Student: What surface of the target does this binder cover?

Tutor: The target is a calponin-homology (CH) domain-containing protein from Ecdysozoa. The binder, a nanobody, lies across several helices and a neighboring loop, where nonpolar side chains mingle with polar and charged ones. Every structure here, and every gain, loss or tie, is computed rather than measured.

Student: Here is the target sequence: MRHQPQTARPFNPSTVKNALLRWCQIKLENYPVQITNFSSCWADGMAFCALIHRFVPDSFDFDKLNPRNRQENLELAFRVAEQNGIVPLLEVDDMLLMGDRPDWKCIFTYVQSFYKAFKDQL

And the starting nanobody: EVQLVESGGRLVRTGGSLRLSCAASGSTDSIDFAGWFRQAPGKEREVVALISWDRGSTWHADFVKGRFTISRDNAKNTVYLQMNSLKPEDTAVYYCAAKVFFALDWYWGQGTQVTVSS

The predicted pose of the binder on its target:
């Protein structure tokens, strides 16, 4: 991991990762998803759907989603996110190929884009 | 810190081709993604193409699929955009951009003007 210069010690990679995780947990507190990491809990696409639905609730009916439908969940979330200005850094086929423990760095970077887009909304 | 310098933008005729280059310098080993965005006058900046720095996976917007190709020279810190079958709608300032891991914002070049005439 890369550290920023330490003039006032404002940056710690672990702190940045944990802060983003906490932001996801707060924003998704009323959704039936458990956000514990940037890997396994994103694999079935439900967390991505929850995250985009939280800020664009009229885009689809979250209650009709099934955790077993990974491909459909990922396609929906990534399509709606792109339509709402989120840079499409992840592809569905890459997520499916990575399986149950996808690479946490690419998920972290993609979820950061949601934070940037939505951080000023309640 | 990453610095990006674009080059190659110019006036071309409809149906023509053009290759844009983006030289990256500074802390380039920390780049996670690179890409090309464009902004036409009075419009919002839009993503054109993306490349994963280490994996080399690419993404292209639907409005450029089959016409534009992003690539990276593995031995250089240079990203390219090959633009074929150019249309007047492609007229814009093209920006190279890089996402550094952990950074909230992208780093941006100064832009290079592409103008496609009838």
């Amino acid at each position: 991991m890369r550290h920023q210069p330490q003039t006032a010690r404002p940056f710690n990679p672990s702190t940045v990762k944990n802060a983003l995780l906490r932001w996801c947990q707060i924003k998704l507190e009323n959704y039936p998803v458990q956000i514990t990491n940037f890997s396994s809990c994103w694999a079935d696409g439900m967390a991505f759907c929850a995250l985009i639905h939280r800020f664009v609730p009229d885009s689809f009916d979250f209650d009709k989603l099934n955790p077993r439908n990974r491909q459909e969940n990922l396609e929906l979330a990534f399509r709606v996110a792109e339509q709402n200005g989120i840079v499409p850094l992840l592809e569905v086929d890459d997520m499916l190929l990575m399986g149950d423990r996808p690479d946490w760095k690419c998920i972290f970077t993609y979820v950061q884009s949601f934070y940037k887009a939505f951080k000023d909304q309640l | 810190e990453v610095q990006l310098v674009e080059s190659g933008g110019r006036l071309v005729r409809t149906g023509g081709s053009l290759r844009l280059s983006c030289a990256a310098s500074g802390s380039t080993d920390s780049i996670d993604f690179a890409g090309w965005f464009r902004q036409a006058p009075g419009k919002e900046r839009e993503v054109v193409a993306l490349i994963s720095w280490d994996r080399g996976s690419t993404w292209h917007a639907d409005f450029v699929k089959g016409r534009f190709t992003i690539s990276r020279d593995n031995a250089k810190n240079t990203v390219y955009l090959q633009m074929n079958s150019l249309k007047p709608e492609d007229t814009a300032v093209y920006y190279c951009a890089a996402k550094v891991f952990f950074a909230l914002d992208w780093y941006w070049g100064q832009g290079t003007q592409v103008t496609v005439s009838s």

Tutor: Numbering runs sequentially along each chain, without an antibody scheme. Each mutant is built on and compared with the best design so far, which we call the template.

Student: Trp59Asn in CDR2: good idea or bad idea for binding?

Tutor: Bad idea; predicted binding drops. The binder's Trp59 rests against Pro88 in the target's loop, while the mutant has no reliable placement. A small polar amide probably cannot replace a broad ring lying on proline.

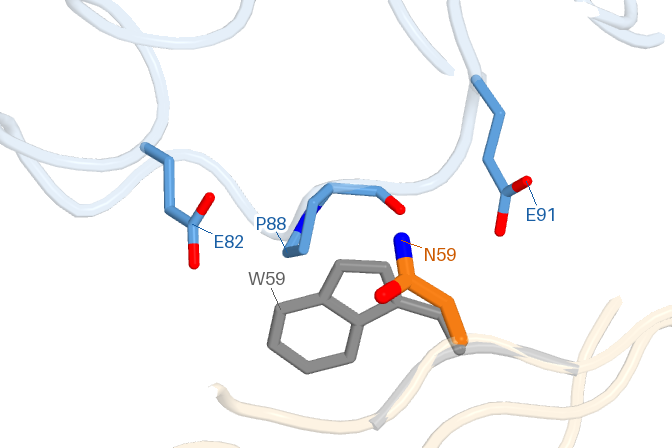
Trp59Asn overlaid on the template's pose, with the old side chain gray, the new one orange, and target Glu82, Pro88 and Glu91 blue. In every panel, a dashed line is a polar contact in that particular model; the description keeps to bonds found in a majority of the models.

Student: Does Trp59Tyr with Asp105Gln reduce the binder's affinity?

Tutor: Yes, it reduces the predicted affinity. Tyrosine offers target Pro88 a smaller ring, and glutamine lacks the charge behind Asp105's salt bridge from CDR3 to target Lys116. The mutant's pose is uncertain, and either change could be responsible.

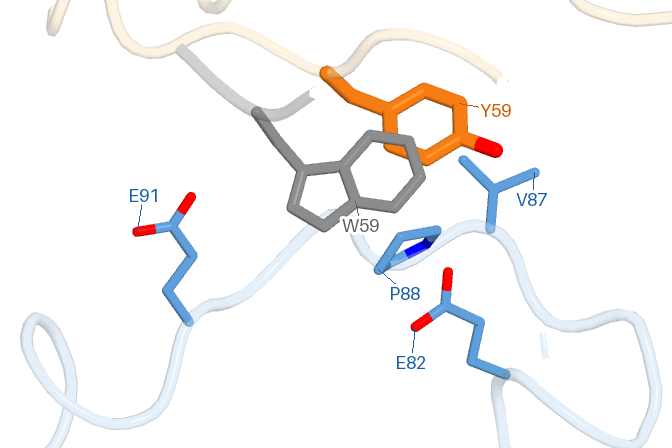
Trp59Tyr near target Val87, Pro88 and Glu91.

Student: What's the binding verdict on Lys99Leu in CDR3?

Tutor: Unfavorable: weaker predicted binding. Lys99 lies against target Thr109 and hydrogen-bonds to target Gln112. Leucine has no polar tip for that bond, a plausible cause, though its own contacts cannot be reliably placed.

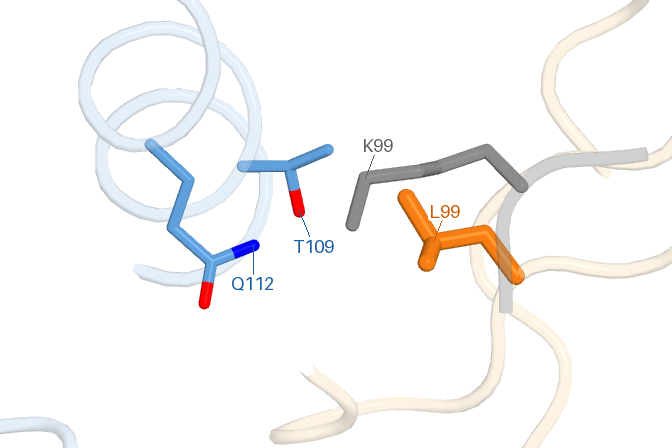
Lys99Leu beside target Thr109 and Gln112.

Student: Is Leu104Asn, also in CDR3, a good idea or a bad one?

Tutor: A bad one; modelled binding falls. The binder's Leu104 leans on target Tyr115 and Lys116, whose ring and long carbon chain suit a nonpolar neighbor. Asparagine may be too polar there, but there is no dependable pose to inspect.

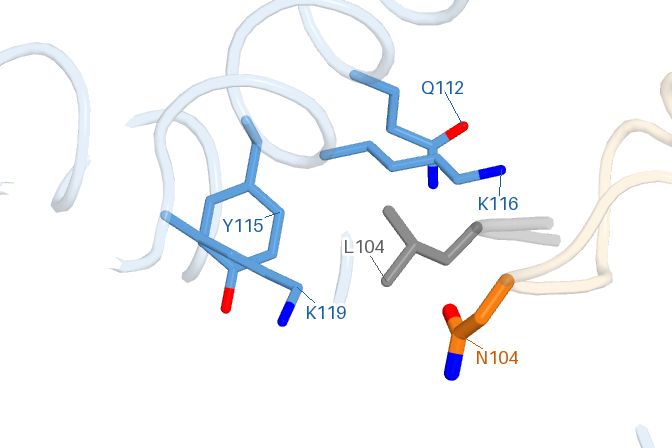
Leu104Asn overlaid on the template's pose, near target Gln112, Tyr115 and Lys116.

Student: Do Phe33Thr and Trp59Arg together reduce affinity?

Tutor: Yes, computed affinity declines. In the template, Phe33 of CDR1 touches target Leu89 and Thr109, and Trp59 covers target Pro88. Both aromatic surfaces give way to more polar side chains, and no clear binding arrangement emerges. Their effects cannot be separated.

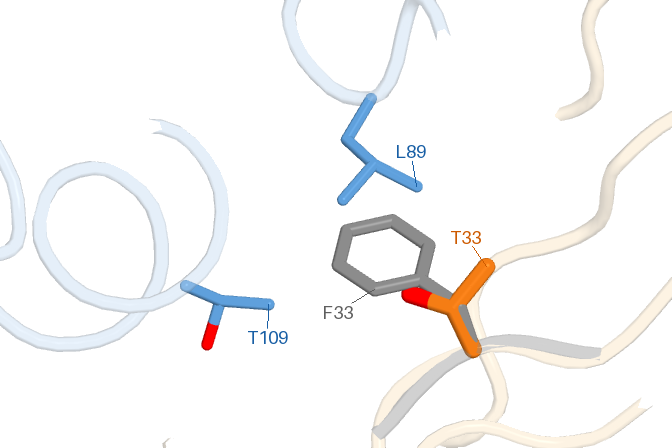
Phe33Thr overlaid on the template's pose, beside target Leu89 and Thr109.

Student: What's the verdict on Phe101Leu in CDR3?

Tutor: Favorable: much stronger predicted binding, and this becomes the template. Phenylalanine touches Trp104, Lys105 and Phe108 on a target helix, whereas leucine keeps only Lys105. Elsewhere, binder Phe33 gains contact with target Cys106, and binder Arg55 with target Met98. The smaller side chain may let the neighboring loops settle closer.

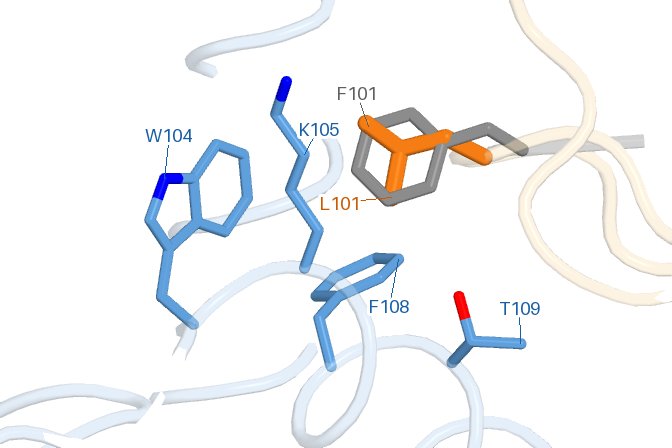
Phe101Leu among target Trp104, Lys105 and Phe108.

Student: Leu104Ser: good idea or bad?

Tutor: Bad; expected binding drops. In this template the binder's Leu104 rests on target Gln112, Tyr115 and Lys116. Serine only grazes Gln112 and Lys116. A new backbone hydrogen bond from binder Ala103 to target Gln112 apparently does not compensate for a small polar residue here.

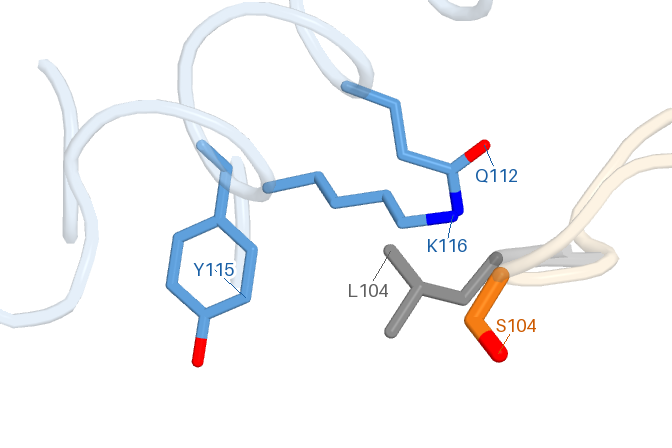
Leu104Ser beside target Gln112, Tyr115 and Lys116.

Student: Does Ser57Arg in CDR2 reduce affinity?

Tutor: Yes, predicted affinity falls sharply. Serine hydrogen-bonds to target Asp94, and arginine presses against that residue and forms a salt bridge. That sounds attractive, but binder Phe33 loses target Cys106 and binder Arg55 loses target Met98. Accommodating the long side chain seems to disturb packing elsewhere.

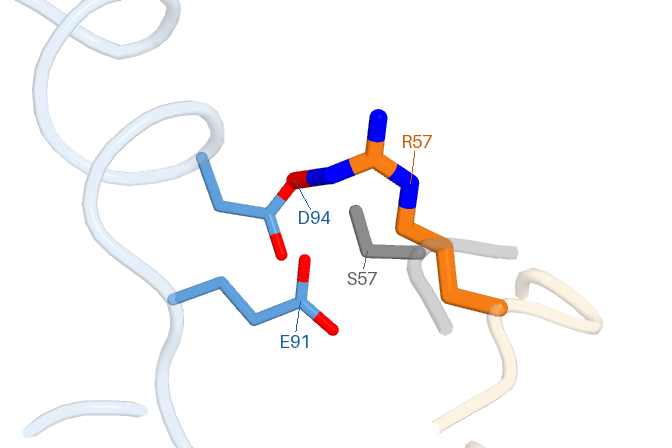
Ser57Arg near target Glu91 and Asp94.

Student: What's the binding verdict on Trp59Leu?

Tutor: Unfavorable: far weaker modelled binding. Leucine reaches target Pro88 and Glu91, as tryptophan does in this template, but the binder shifts and its Leu50 loses target Val87 and Pro88. The large ring probably helps seat CDR2 in a way that nonpolar character alone cannot.

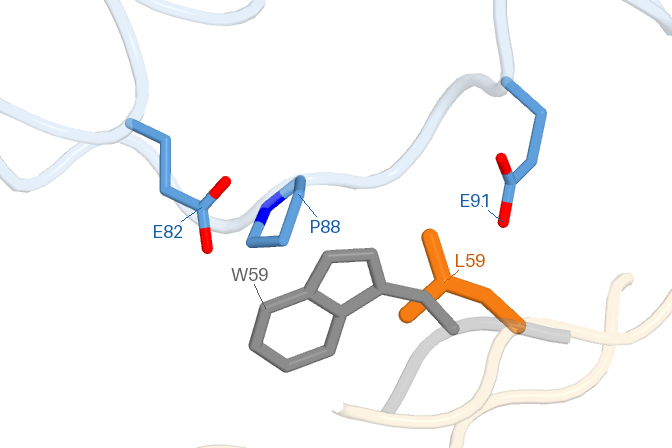
Trp59Leu near target Glu82, Pro88 and Glu91.

Student: Is Leu50Ile in CDR2 a good or bad idea?

Tutor: Good; predicted affinity rises, and the change joins Phe101Leu in the template. Leucine touches target Val87, Pro88 and Leu89, while isoleucine keeps Val87 and Leu89. Its different branching may suit this nonpolar loop, but the contacts alone don't explain the gain.

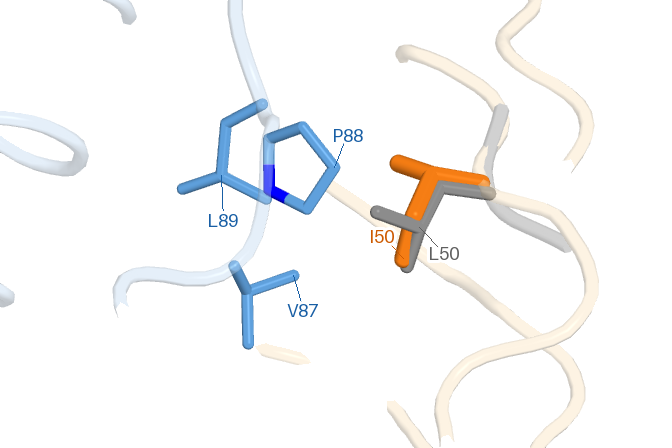
Leu50Ile beside target Val87, Pro88 and Leu89.

Student: Does Phe33Leu with Arg55Tyr lower affinity?

Tutor: Yes, computed affinity is much lower. The binder's Phe33 spans target Leu89, Cys106 and Thr109, while Arg55 in CDR2 forms a salt bridge with target Asp94 and lies against Met98. The mutant gives up a ring at one site and a charge at the other, and cannot be placed with confidence. Either loss could matter.

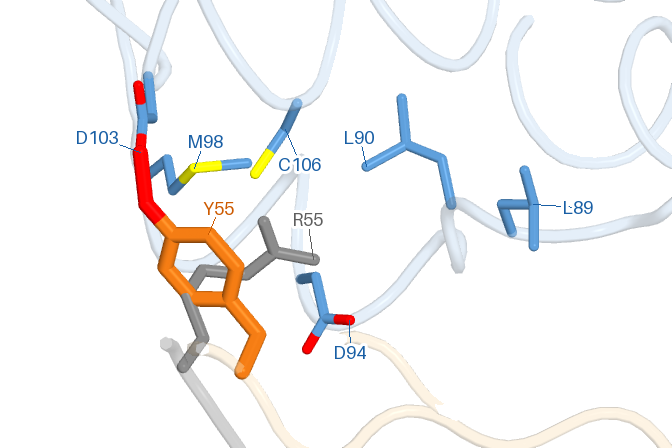
Arg55Tyr with target residues including Asp94, Met98 and Cys106.

Student: What's the verdict on Ser57Thr plus Phe102Arg?

Tutor: Unfavorable: much weaker predicted binding. Phe102 in CDR3 nestles among target Phe11, Pro13, Val16, Trp104 and Phe108, with a backbone hydrogen bond to Gln112. A charge probably suits that greasy pocket poorly. Threonine could in principle keep serine's hydrogen bond to target Asp94, but the pose is unresolved and neither change is isolated.

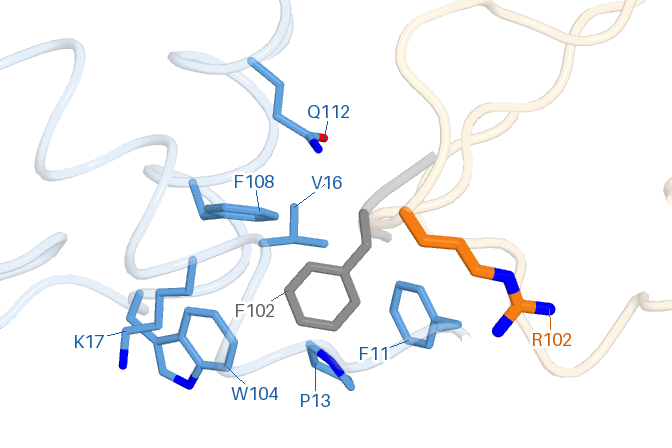
Phe102Arg among target Phe11, Pro13, Val16, Trp104 and Phe108.

Student: Thr58Ser in CDR2: good idea or bad?

Tutor: Neither, really. Predicted binding holds about steady, and the template stays. Both side chains merely brush target Glu91, so threonine's methyl group seems to matter little. Binder Ser57 gains some packing against target Asp94, without evident benefit.

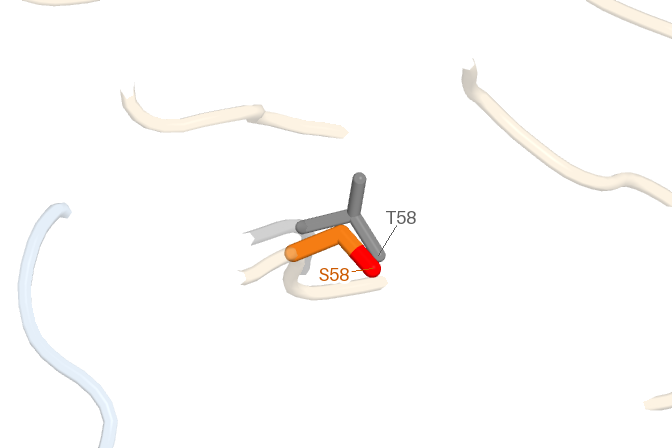
Thr58Ser, with no target residue close enough to be drawn.

Student: Does Phe102Met reduce affinity?

Tutor: Yes, it greatly reduces modelled affinity. Methionine touches the same pocket residues as phenylalanine, but the backbone hydrogen bond to target Gln112 disappears. A flat, rigid ring probably fills the pocket and positions the backbone better than a flexible chain does.

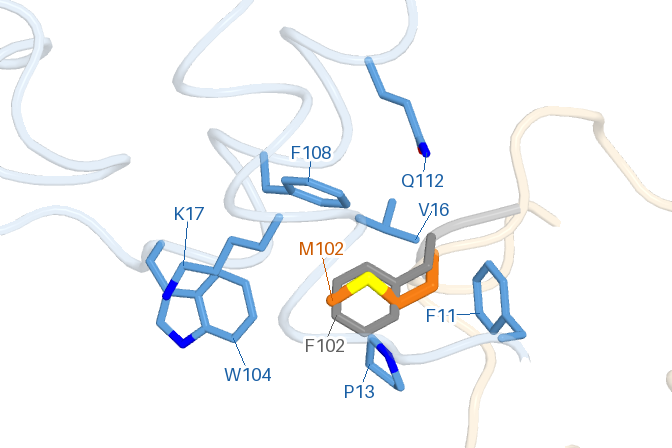
Phe102Met near target Phe11, Val16, Phe108 and Gln112.

Student: What's the binding verdict on Lys99Leu combined with Ala103Asn?

Tutor: Unfavorable: far weaker expected binding. Leucine again cannot make lysine's hydrogen bond to target Gln112, and asparagine adds bulk where the binder's alanine only skims that same residue. No trustworthy pose results. Since the template differs from that of the single Lys99Leu mutant, asparagine's share is unclear.

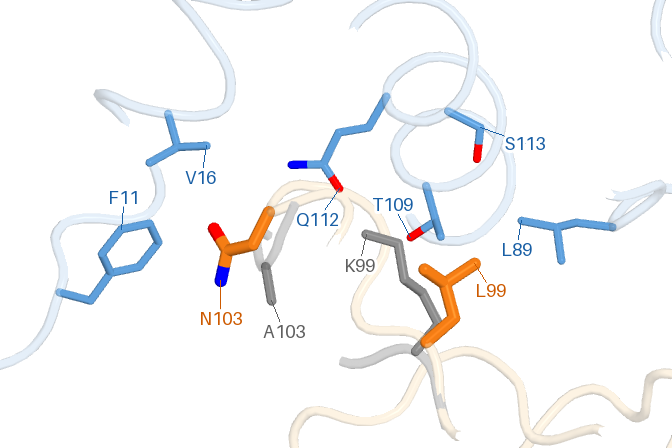
Lys99Leu and Ala103Asn overlaid on the template's pose, near target Thr109, Gln112 and Ser113.

Student: Is Arg55Lys a good or bad idea for binding?

Tutor: Bad; predicted binding drops steeply. Lysine preserves the salt bridge to target Asp94 but loses arginine's packing against both Asp94 and Met98. Charge alone appears insufficient, and arginine's longer reach and flat end may supply the rest.

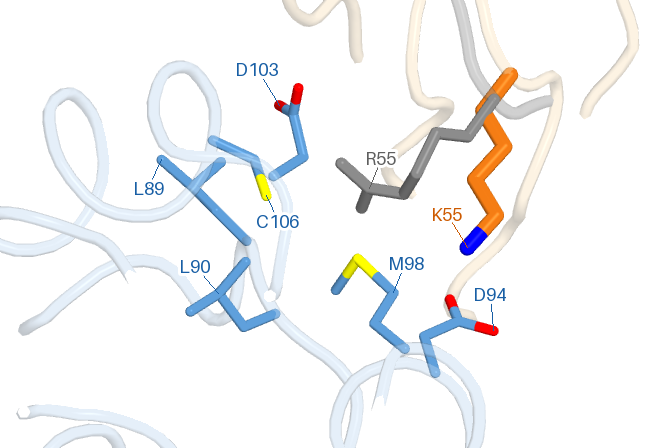
Arg55Lys with target residues including Asp94 and Met98.

Student: Do Asp32Val in CDR1 and Ser57Val reduce affinity?

Tutor: No, they raise predicted affinity greatly, and both enter the template. Asp32 touches and hydrogen-bonds to target Thr109, whereas Val32 lies against target Lys105, Cys106 and Thr109. Val57 trades serine's hydrogen bond to target Asp94 for packing against Glu91 and Asp94. Binder Leu101 also gains target Trp104, while binder Trp59 loses target Glu91. Even charged residues have carbon surfaces, and covering them may be worth more than these hydrogen bonds, but neither valine can take the credit alone.

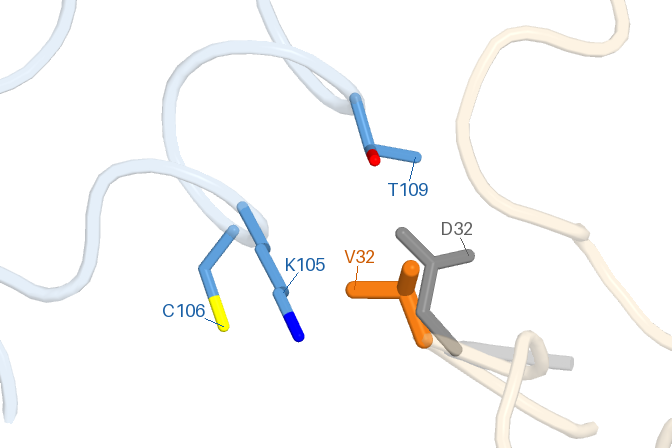
Asp32Val beside target Lys105, Cys106 and Thr109.

Student: What's the verdict on Leu104Pro?

Tutor: Indifferent: no real change in computed binding, so the template keeps leucine. Proline gives up target Tyr115 and only brushes Gln112 and Lys116, much as serine does, so contacts don't explain why it fares better. Perhaps its nonpolar ring, which also restrains the backbone, offsets the lost packing as serine and asparagine cannot.

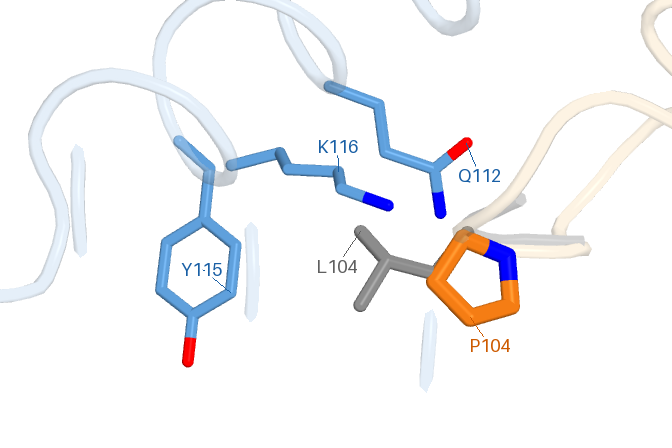
Leu104Pro beside target Gln112, Tyr115 and Lys116.

Student: Leu101Asp with Ala103Thr: good idea or bad?

Tutor: Bad; predicted binding falls a long way. Aspartate forms a salt bridge with target Lys105 but gives up leucine's packing against Trp104 and Lys105. Threonine, like alanine, hardly reaches target Gln112, and binder Phe102 loses its backbone hydrogen bond to that residue. A charge beside the pocket may be costly, though either change could unsettle the loop.

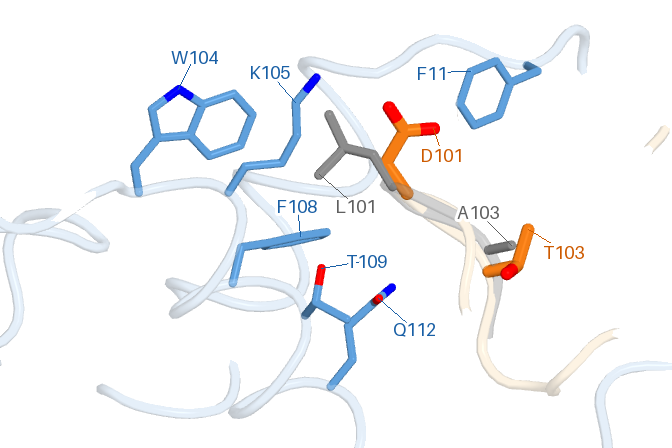
Leu101Asp and Ala103Thr near target Trp104, Lys105, Phe108 and Gln112.

Student: Which design comes out best overall?

Tutor: The one carrying Asp32Val, Leu50Ile, Ser57Val and Phe101Leu. It is predicted to bind far better than the start, with a confidently modelled interface. Its sequence is: EVQLVESGGRLVRTGGSLRLSCAASGSTDSIVFAGWFRQAPGKEREVVAIISWDRGVTWHADFVKGRFTISRDNAKNTVYLQMNSLKPEDTAVYYCAAKVLFALDWYWGQGTQVTVSS

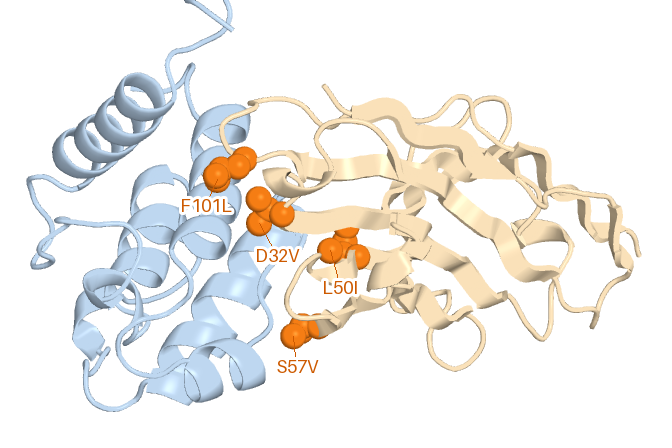
The final complex, with the target pale blue, the binder pale orange, and side chains that differ from the start as orange spheres.

Student: So what does this target want from a binder?

Tutor: The predictions favor aromatic anchors: binder Phe102 in the pocket around target Phe11 and Phe108, and binder Trp59 on target Pro88. Binder Phe33, Phe37, Ile50 and Trp106 cover the target's Val87 and Leu89, though only position 50 among these is varied alone. Compact nonpolar side chains are favored nearby: leucine at binder position 101, valines at 32 and 57 as a pair, and leucine or proline at 104.

For polar contacts, the predictions favor Arg55 reaching target Asp94 and Met98, and hydrogen bonds from Lys99 and the Phe102 backbone to target Gln112. Binder Asp105 also retains its salt bridge to target Lys116. They disfavor replacing the anchor rings, putting small polar residues at binder position 104, and gaining a salt bridge at the expense of packing.